Q: The target is a HicB-like antitoxin of toxin-antitoxin system domain-containing protein from Bacteria candidate phyla.

Target sequence: MQLNLTSQIWKEGKMYVSYNPELDISTCGRTLNEAKKNLKEAIEAFLEEAEKMGTLKQILKESGFVLEKRKWQAPEFLGWERIPIAI

Starting minibinder: MTEEERIEAFKEIQIDRAVRLVEAIGGDEDADEFRRRLESMSPPKVGKVAAVLRAVGIPLKKKGLSFSSLSLEDFSSASFARISFRRPRLQ

In silico complex, binder last:
């Protein structure tokens, strides 16, 4: 089974934080590539455990995935934006 | 804030998230032990362990089940990449 999942990465000081919003998984790394790798590994571990527990389909549905023609489709990604707020 | 303080702050946030899930399902004594184990891990590893805990804990919490069969040996340094949790029996 192939899934398309989101990786959001930002820098906090010299640390790179990576986040997957569909499953709410976060990790980090000392480099961009390390943070990406660590997030992928964390997602894979999550999905493997969910499959073992027999709950993967329900978790994907609750995360916004839709099963169409035997393939899981992620929520449609339309972009990102930073909204400036004066306080 | 130093770089080490930023890294520890990230780690503490992830530990708190994981420990709160354990408290909700397994109780305070299990949560204290998990906190101690997580505090000894690198920050990226804490993130990976927290992800596995969520995969097990979300279904258990929805079904009213607990982490009663969870073993602290599952978090040994040699097995962190292969964290497995026993499936608890329904009550």

A: Every structure and outcome here is a computed prediction, not a measurement.

Q: The first trial changes the binder's G to S at position 47 and I to Y at 58. G47 grazes target S26 and T27, and I58 has no steady contact. Does this improve predicted binding?

A: Yes, and it becomes the running best. S47 hydrogen-bonds to the backbone of target S26. Y58 lies against target T55, Q58, I59 and E62, hydrogen-bonding to E62. Both add contacts, so either could be responsible.

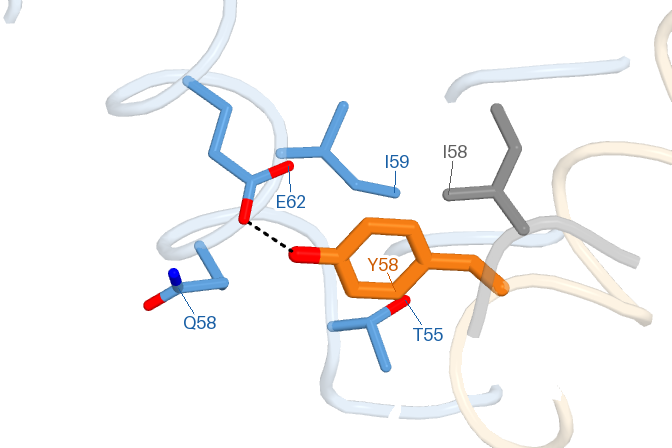
I to Y at 58 beside target T55, Q58, I59 and E62, with the old side chain gray, the new orange and target residues blue. Only one of the repeated predictions is pictured each time, with dashes for its possible hydrogen bonds; only those that persist from model to model count as bonds in the text.

Q: K48 touches target A42 and A45, and V52 touches A45. With K to E at 48 and V to A at 52, does the modelled hold change?

A: Yes, it loosens sharply, leaving no reliable pose. Glutamate may be repelled by target E41, and alanine offers less packing surface.

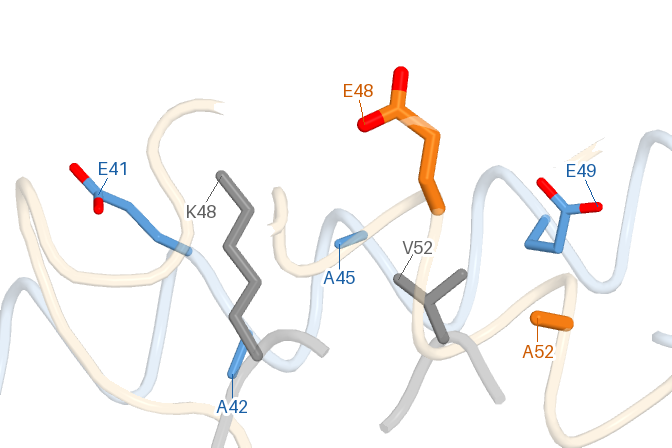
K to E at 48 and V to A at 52, overlaid on the earlier pose near target A42 and A45.

Q: R6 contacts target E12 and G13; R54, target L23, D24 and F46; and P59, target M53 and T55. With R to K at 6, R to P at 54 and P to I at 59, would predicted binding strengthen?

A: No, it would weaken greatly, with no trustworthy pose. Proline may disrupt the binder's third helix while removing hydrogen bonds to the target backbone, though it isn't tested alone.

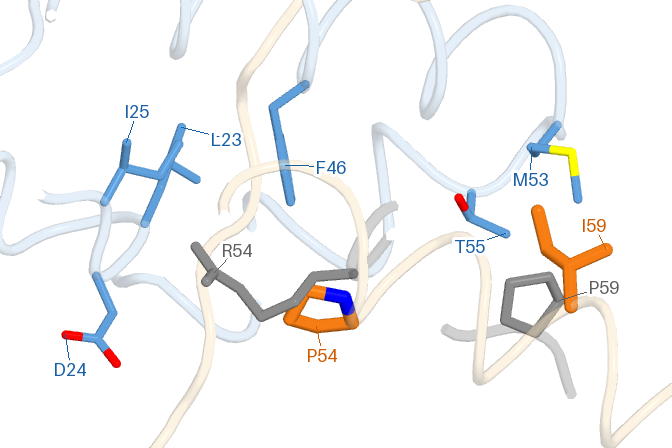
R to P at 54 and P to I at 59, overlaid on the earlier pose near target D24, F46 and M53.

Q: F10 rests on target M15, S26, T27 and C28, A51 on target I25 and F46, and K48 on target A42 and A45. Is predicted binding lost with F to Y at 10, K to E at 48 and A to Q at 51?

A: Yes, it declines steeply, and the pose is uncertain. Larger, more polar groups at 10 and 51 may fit poorly, but the glutamate at 48 could also be responsible.

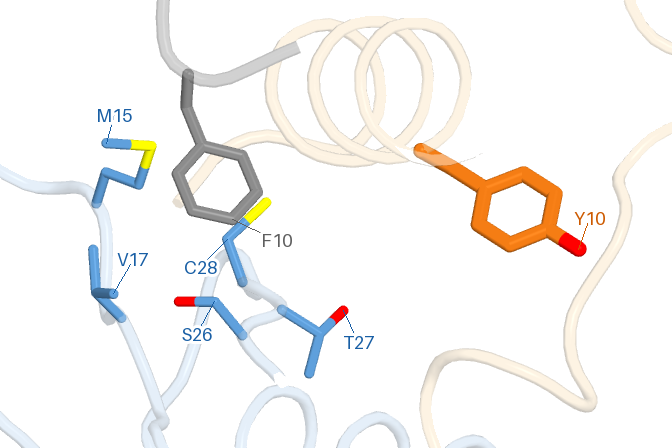
F to Y at 10, overlaid on the earlier pose near target M15, S26, T27 and C28.

Q: P59 meets target M53 and T55, while D74, in a binder loop, has no steady contact. Do P to E at 59 and D to R at 74 improve predicted binding?

A: No, they worsen it, and no dependable pose emerges. A charge beside the target's methionine may be unfavorable, though the loop mutation could contribute.

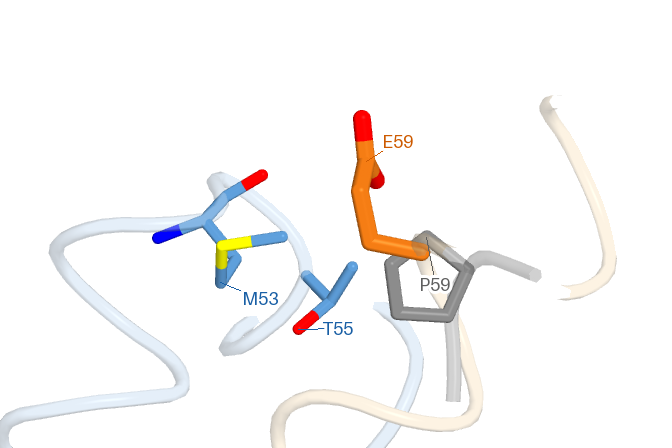
P to E at 59 beside target M53 and T55.

Q: If we swap in only A to R at 51, where alanine sits against target I25 and F46, does the modelled hold change?

A: Yes, it becomes far weaker, without a credible pose. A long, charged side chain probably cannot fit this tight hydrophobic spot.

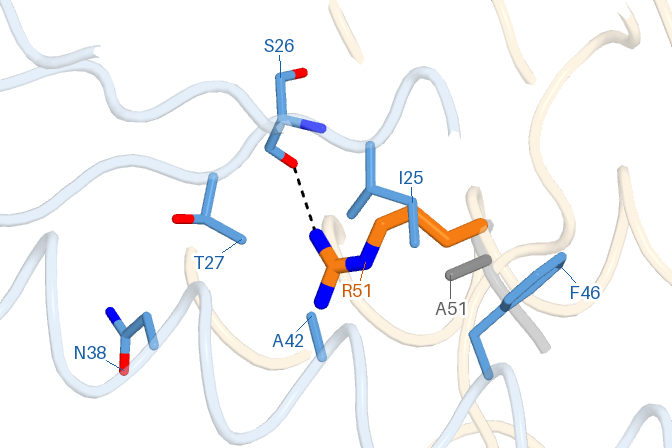
A to R at 51 near target I25, A42 and F46.

Q: P44 touches target C28 and N38, S47 meets target S26 and T27, and K62 forms a salt bridge with target E62. With P to L at 44, S to K at 47 and K to H at 62, would predicted binding strengthen?

A: No, it would fall sharply, with no reliable pose. Crowding against the target's strand and a lost charge pair are both plausible causes.

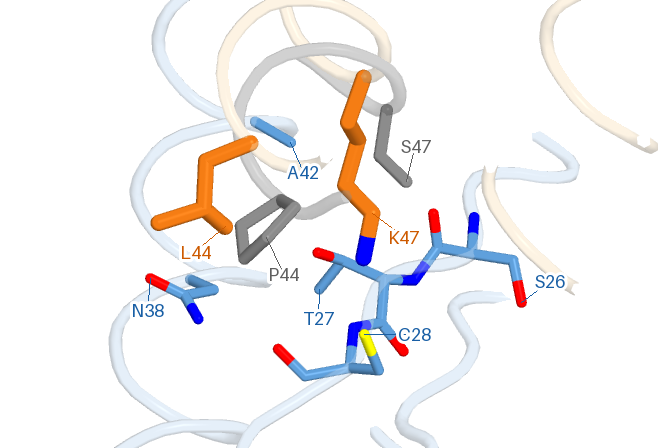
S to K at 47 and P to L at 44, overlaid on the earlier pose near target S26, T27 and C28.

Q: R17, in the binder's first helix, makes a salt bridge and a backbone hydrogen bond with target D24. Is predicted binding lost with R to V at 17?

A: No, it's gained, giving a new running best. V17 has no steady contact, but the binder shifts, bringing its E4 and I7 against target R30. That repositioning may outweigh the lost bonds.

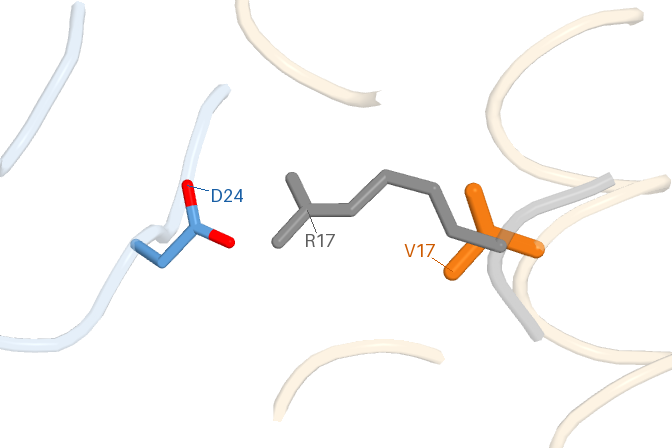
R to V at 17 near target D24.

Q: K48 now leans on target A45. Does K to Q at 48 improve predicted binding?

A: No, it's roughly neutral and isn't kept. Q48 hydrogen-bonds to target E41 and touches A42, suggesting that a positive charge is dispensable here.

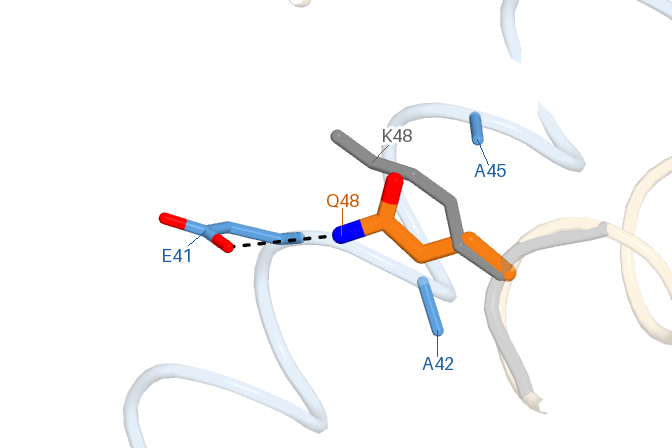
K to Q at 48 beside target E41, A42 and A45.

Q: R54 bonds to target D24 and rests on F46, while V56 touches target E49 and M53. With R to K at 54 and V to I at 56, does the modelled hold change?

A: Yes, it tightens, and this becomes the running best. K54 keeps the salt bridge and backbone hydrogen bond, and I56 keeps the same neighbors. Isoleucine may fill the space better, but the contacts don't settle why the pair helps.

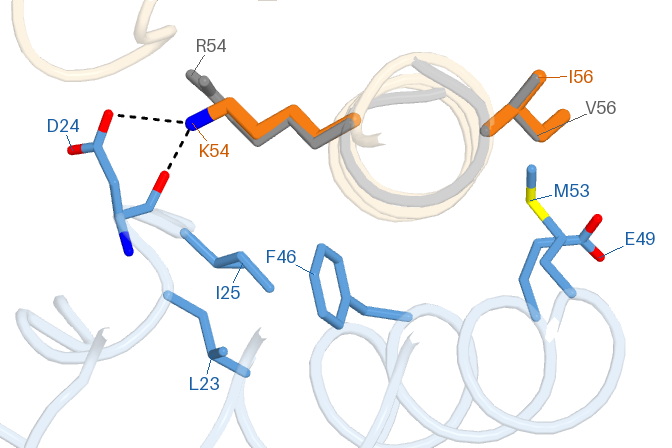
R to K at 54 and V to I at 56 beside target D24, F46, E49 and M53.

Q: The binder's D28 has no steady contact, K48 touches target A45, and Y58 covers target T55, Q58 and I59 while bonding to E62. With D to E at 28, K to A at 48 and Y to L at 58, would predicted binding strengthen?

A: No, it would weaken greatly, leaving the pose uncertain. Losing tyrosine's ring and hydroxyl is a likely cause, though shortening residue 48 may also matter.

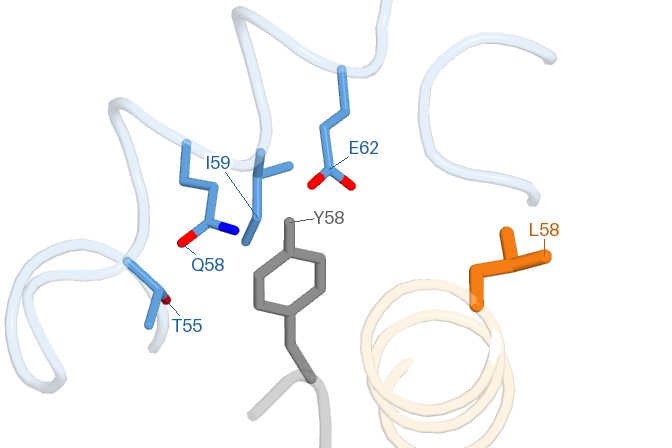
Y to L at 58, overlaid on the earlier pose near target T55, Q58, I59 and E62.

Q: Y58 has those same contacts, and P59 touches target M53. Is predicted binding lost with Y to F at 58 and P to E at 59?

A: Yes, it drops steeply, and the binder shifts. F58 touches only target I59, while E59 meets target M53 and T55. The missing hydrogen bond to target E62 may matter, but glutamate at 59 also appears in an earlier setback.

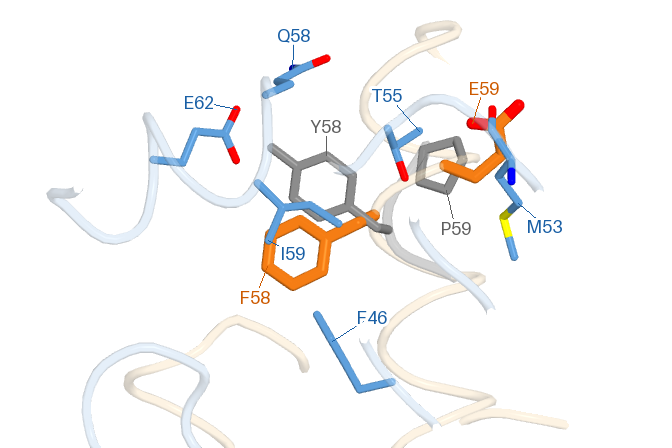
Y to F at 58 and P to E at 59 near target M53, T55, I59 and E62.

Q: K54 engages target D24 and F46, K61 has no steady contact, and K62 brushes target Q58. Do K to S at 54, K to M at 61 and K to I at 62 improve predicted binding?

A: No, they make it far worse, and the pose moves. S54 loses target D24 and only grazes F46, while M61 and I62 gain nothing. Serine is probably too short, though removing three positive charges near an acidic surface could also hurt.

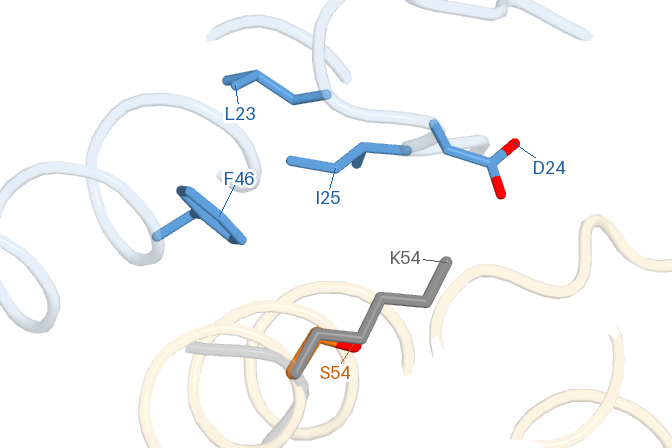
K to S at 54 near target D24 and F46.

Q: I7 lies against target M15 and R30. With I to M at 7, does the modelled hold change?

A: Not really, so isoleucine stays. M7 keeps target M15 and exchanges R30 for C28, apparently an even trade.

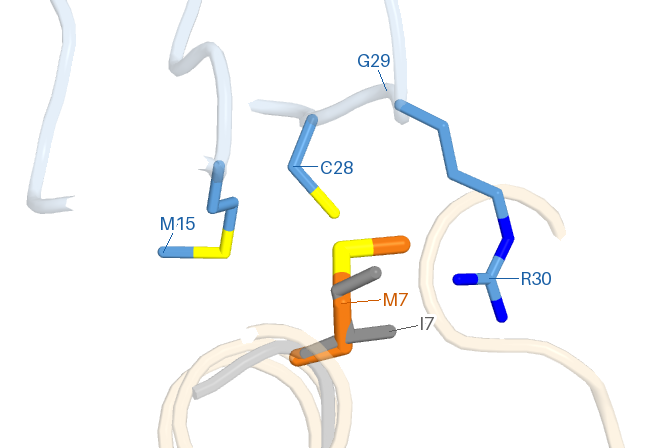
I to M at 7 beside target M15, C28 and R30.

Q: E4 pairs with target R30, P59 touches target M53, and F75, in a binder loop, has no steady contact. With E to D at 4, P to A at 59 and F to L at 75, would predicted binding strengthen?

A: Yes, and this becomes the running best. D4 and A59 keep the same partners, and L75 stays off the interface. The binder's E3 now packs against target R30, and its I7 against target C28. Alanine may suit the helix better than proline, but no mutation is isolated.

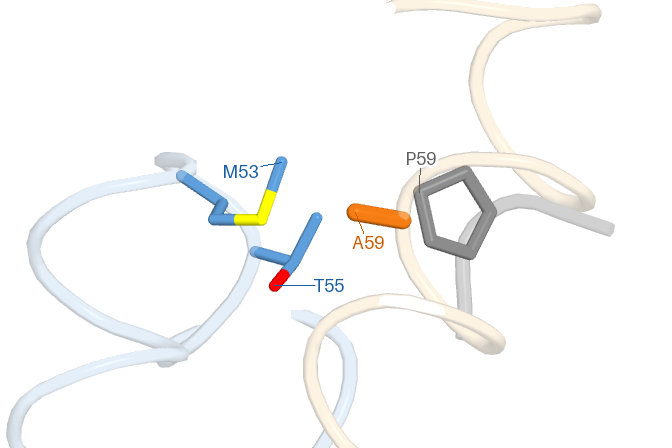
P to A at 59 beside target M53 and T55.

Q: E3 touches target K14 and forms a salt bridge with R30, while I7 meets target M15, C28 and R30. Is predicted binding lost with E to L at 3 and I to M at 7?

A: No, it's preserved without gain, so neither is kept. L3 gives up the salt bridge but reaches target M15, and M7 adds target G29. Extra packing may offset the lost charge pair.

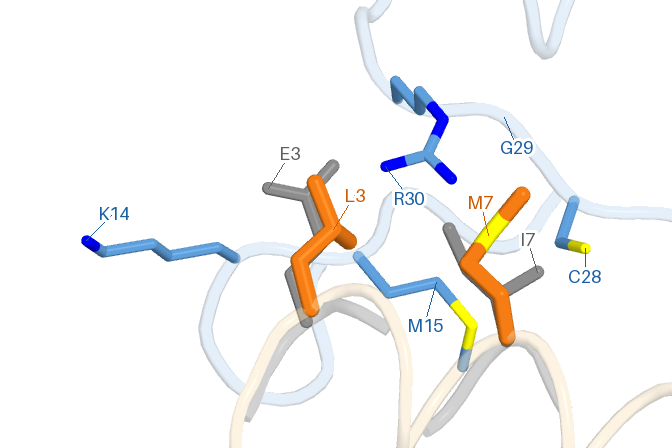
E to L at 3 and I to M at 7 beside target K14, M15, G29 and R30.

Q: Which design is best overall?

A: The one completed by the mutations at 4, 59 and 75, which also carries V17, S47, K54, I56 and Y58. It is predicted to bind far better than the start, with a confidently modelled interface.

Final sequence: MTEDERIEAFKEIQIDVAVRLVEAIGGDEDADEFRRRLESMSPPKVSKVAAVLKAIGYALKKKGLSFSSLSLEDLSSASFARISFRRPRLQ

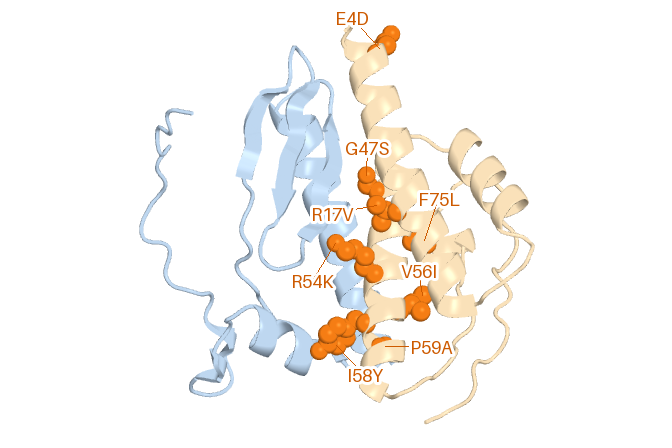
The final complex, with the target pale blue, the binder pale orange and side chains differing from the start as orange spheres.

Q: What does this target want from a binder?

A: The predictions favor two contacting helices. The first places hydrophobic residues at 7 and 10 against target M15 and C28, with acidic residues near target R30. The binder's third helix favors small residues at 47 and 51, a long positive side chain at 54 for target D24, nonpolar residues at 56 and 59 for target M53, and tyrosine at 58 reaching target E62. Position 48 accepts lysine or glutamine.

The clearest things to avoid are arginine at 51 and, compared with valine, at 17. Glutamate at 48 or 59, proline or serine at 54, and replacing Y58 also look unfavorable, though that evidence comes only from combined mutations.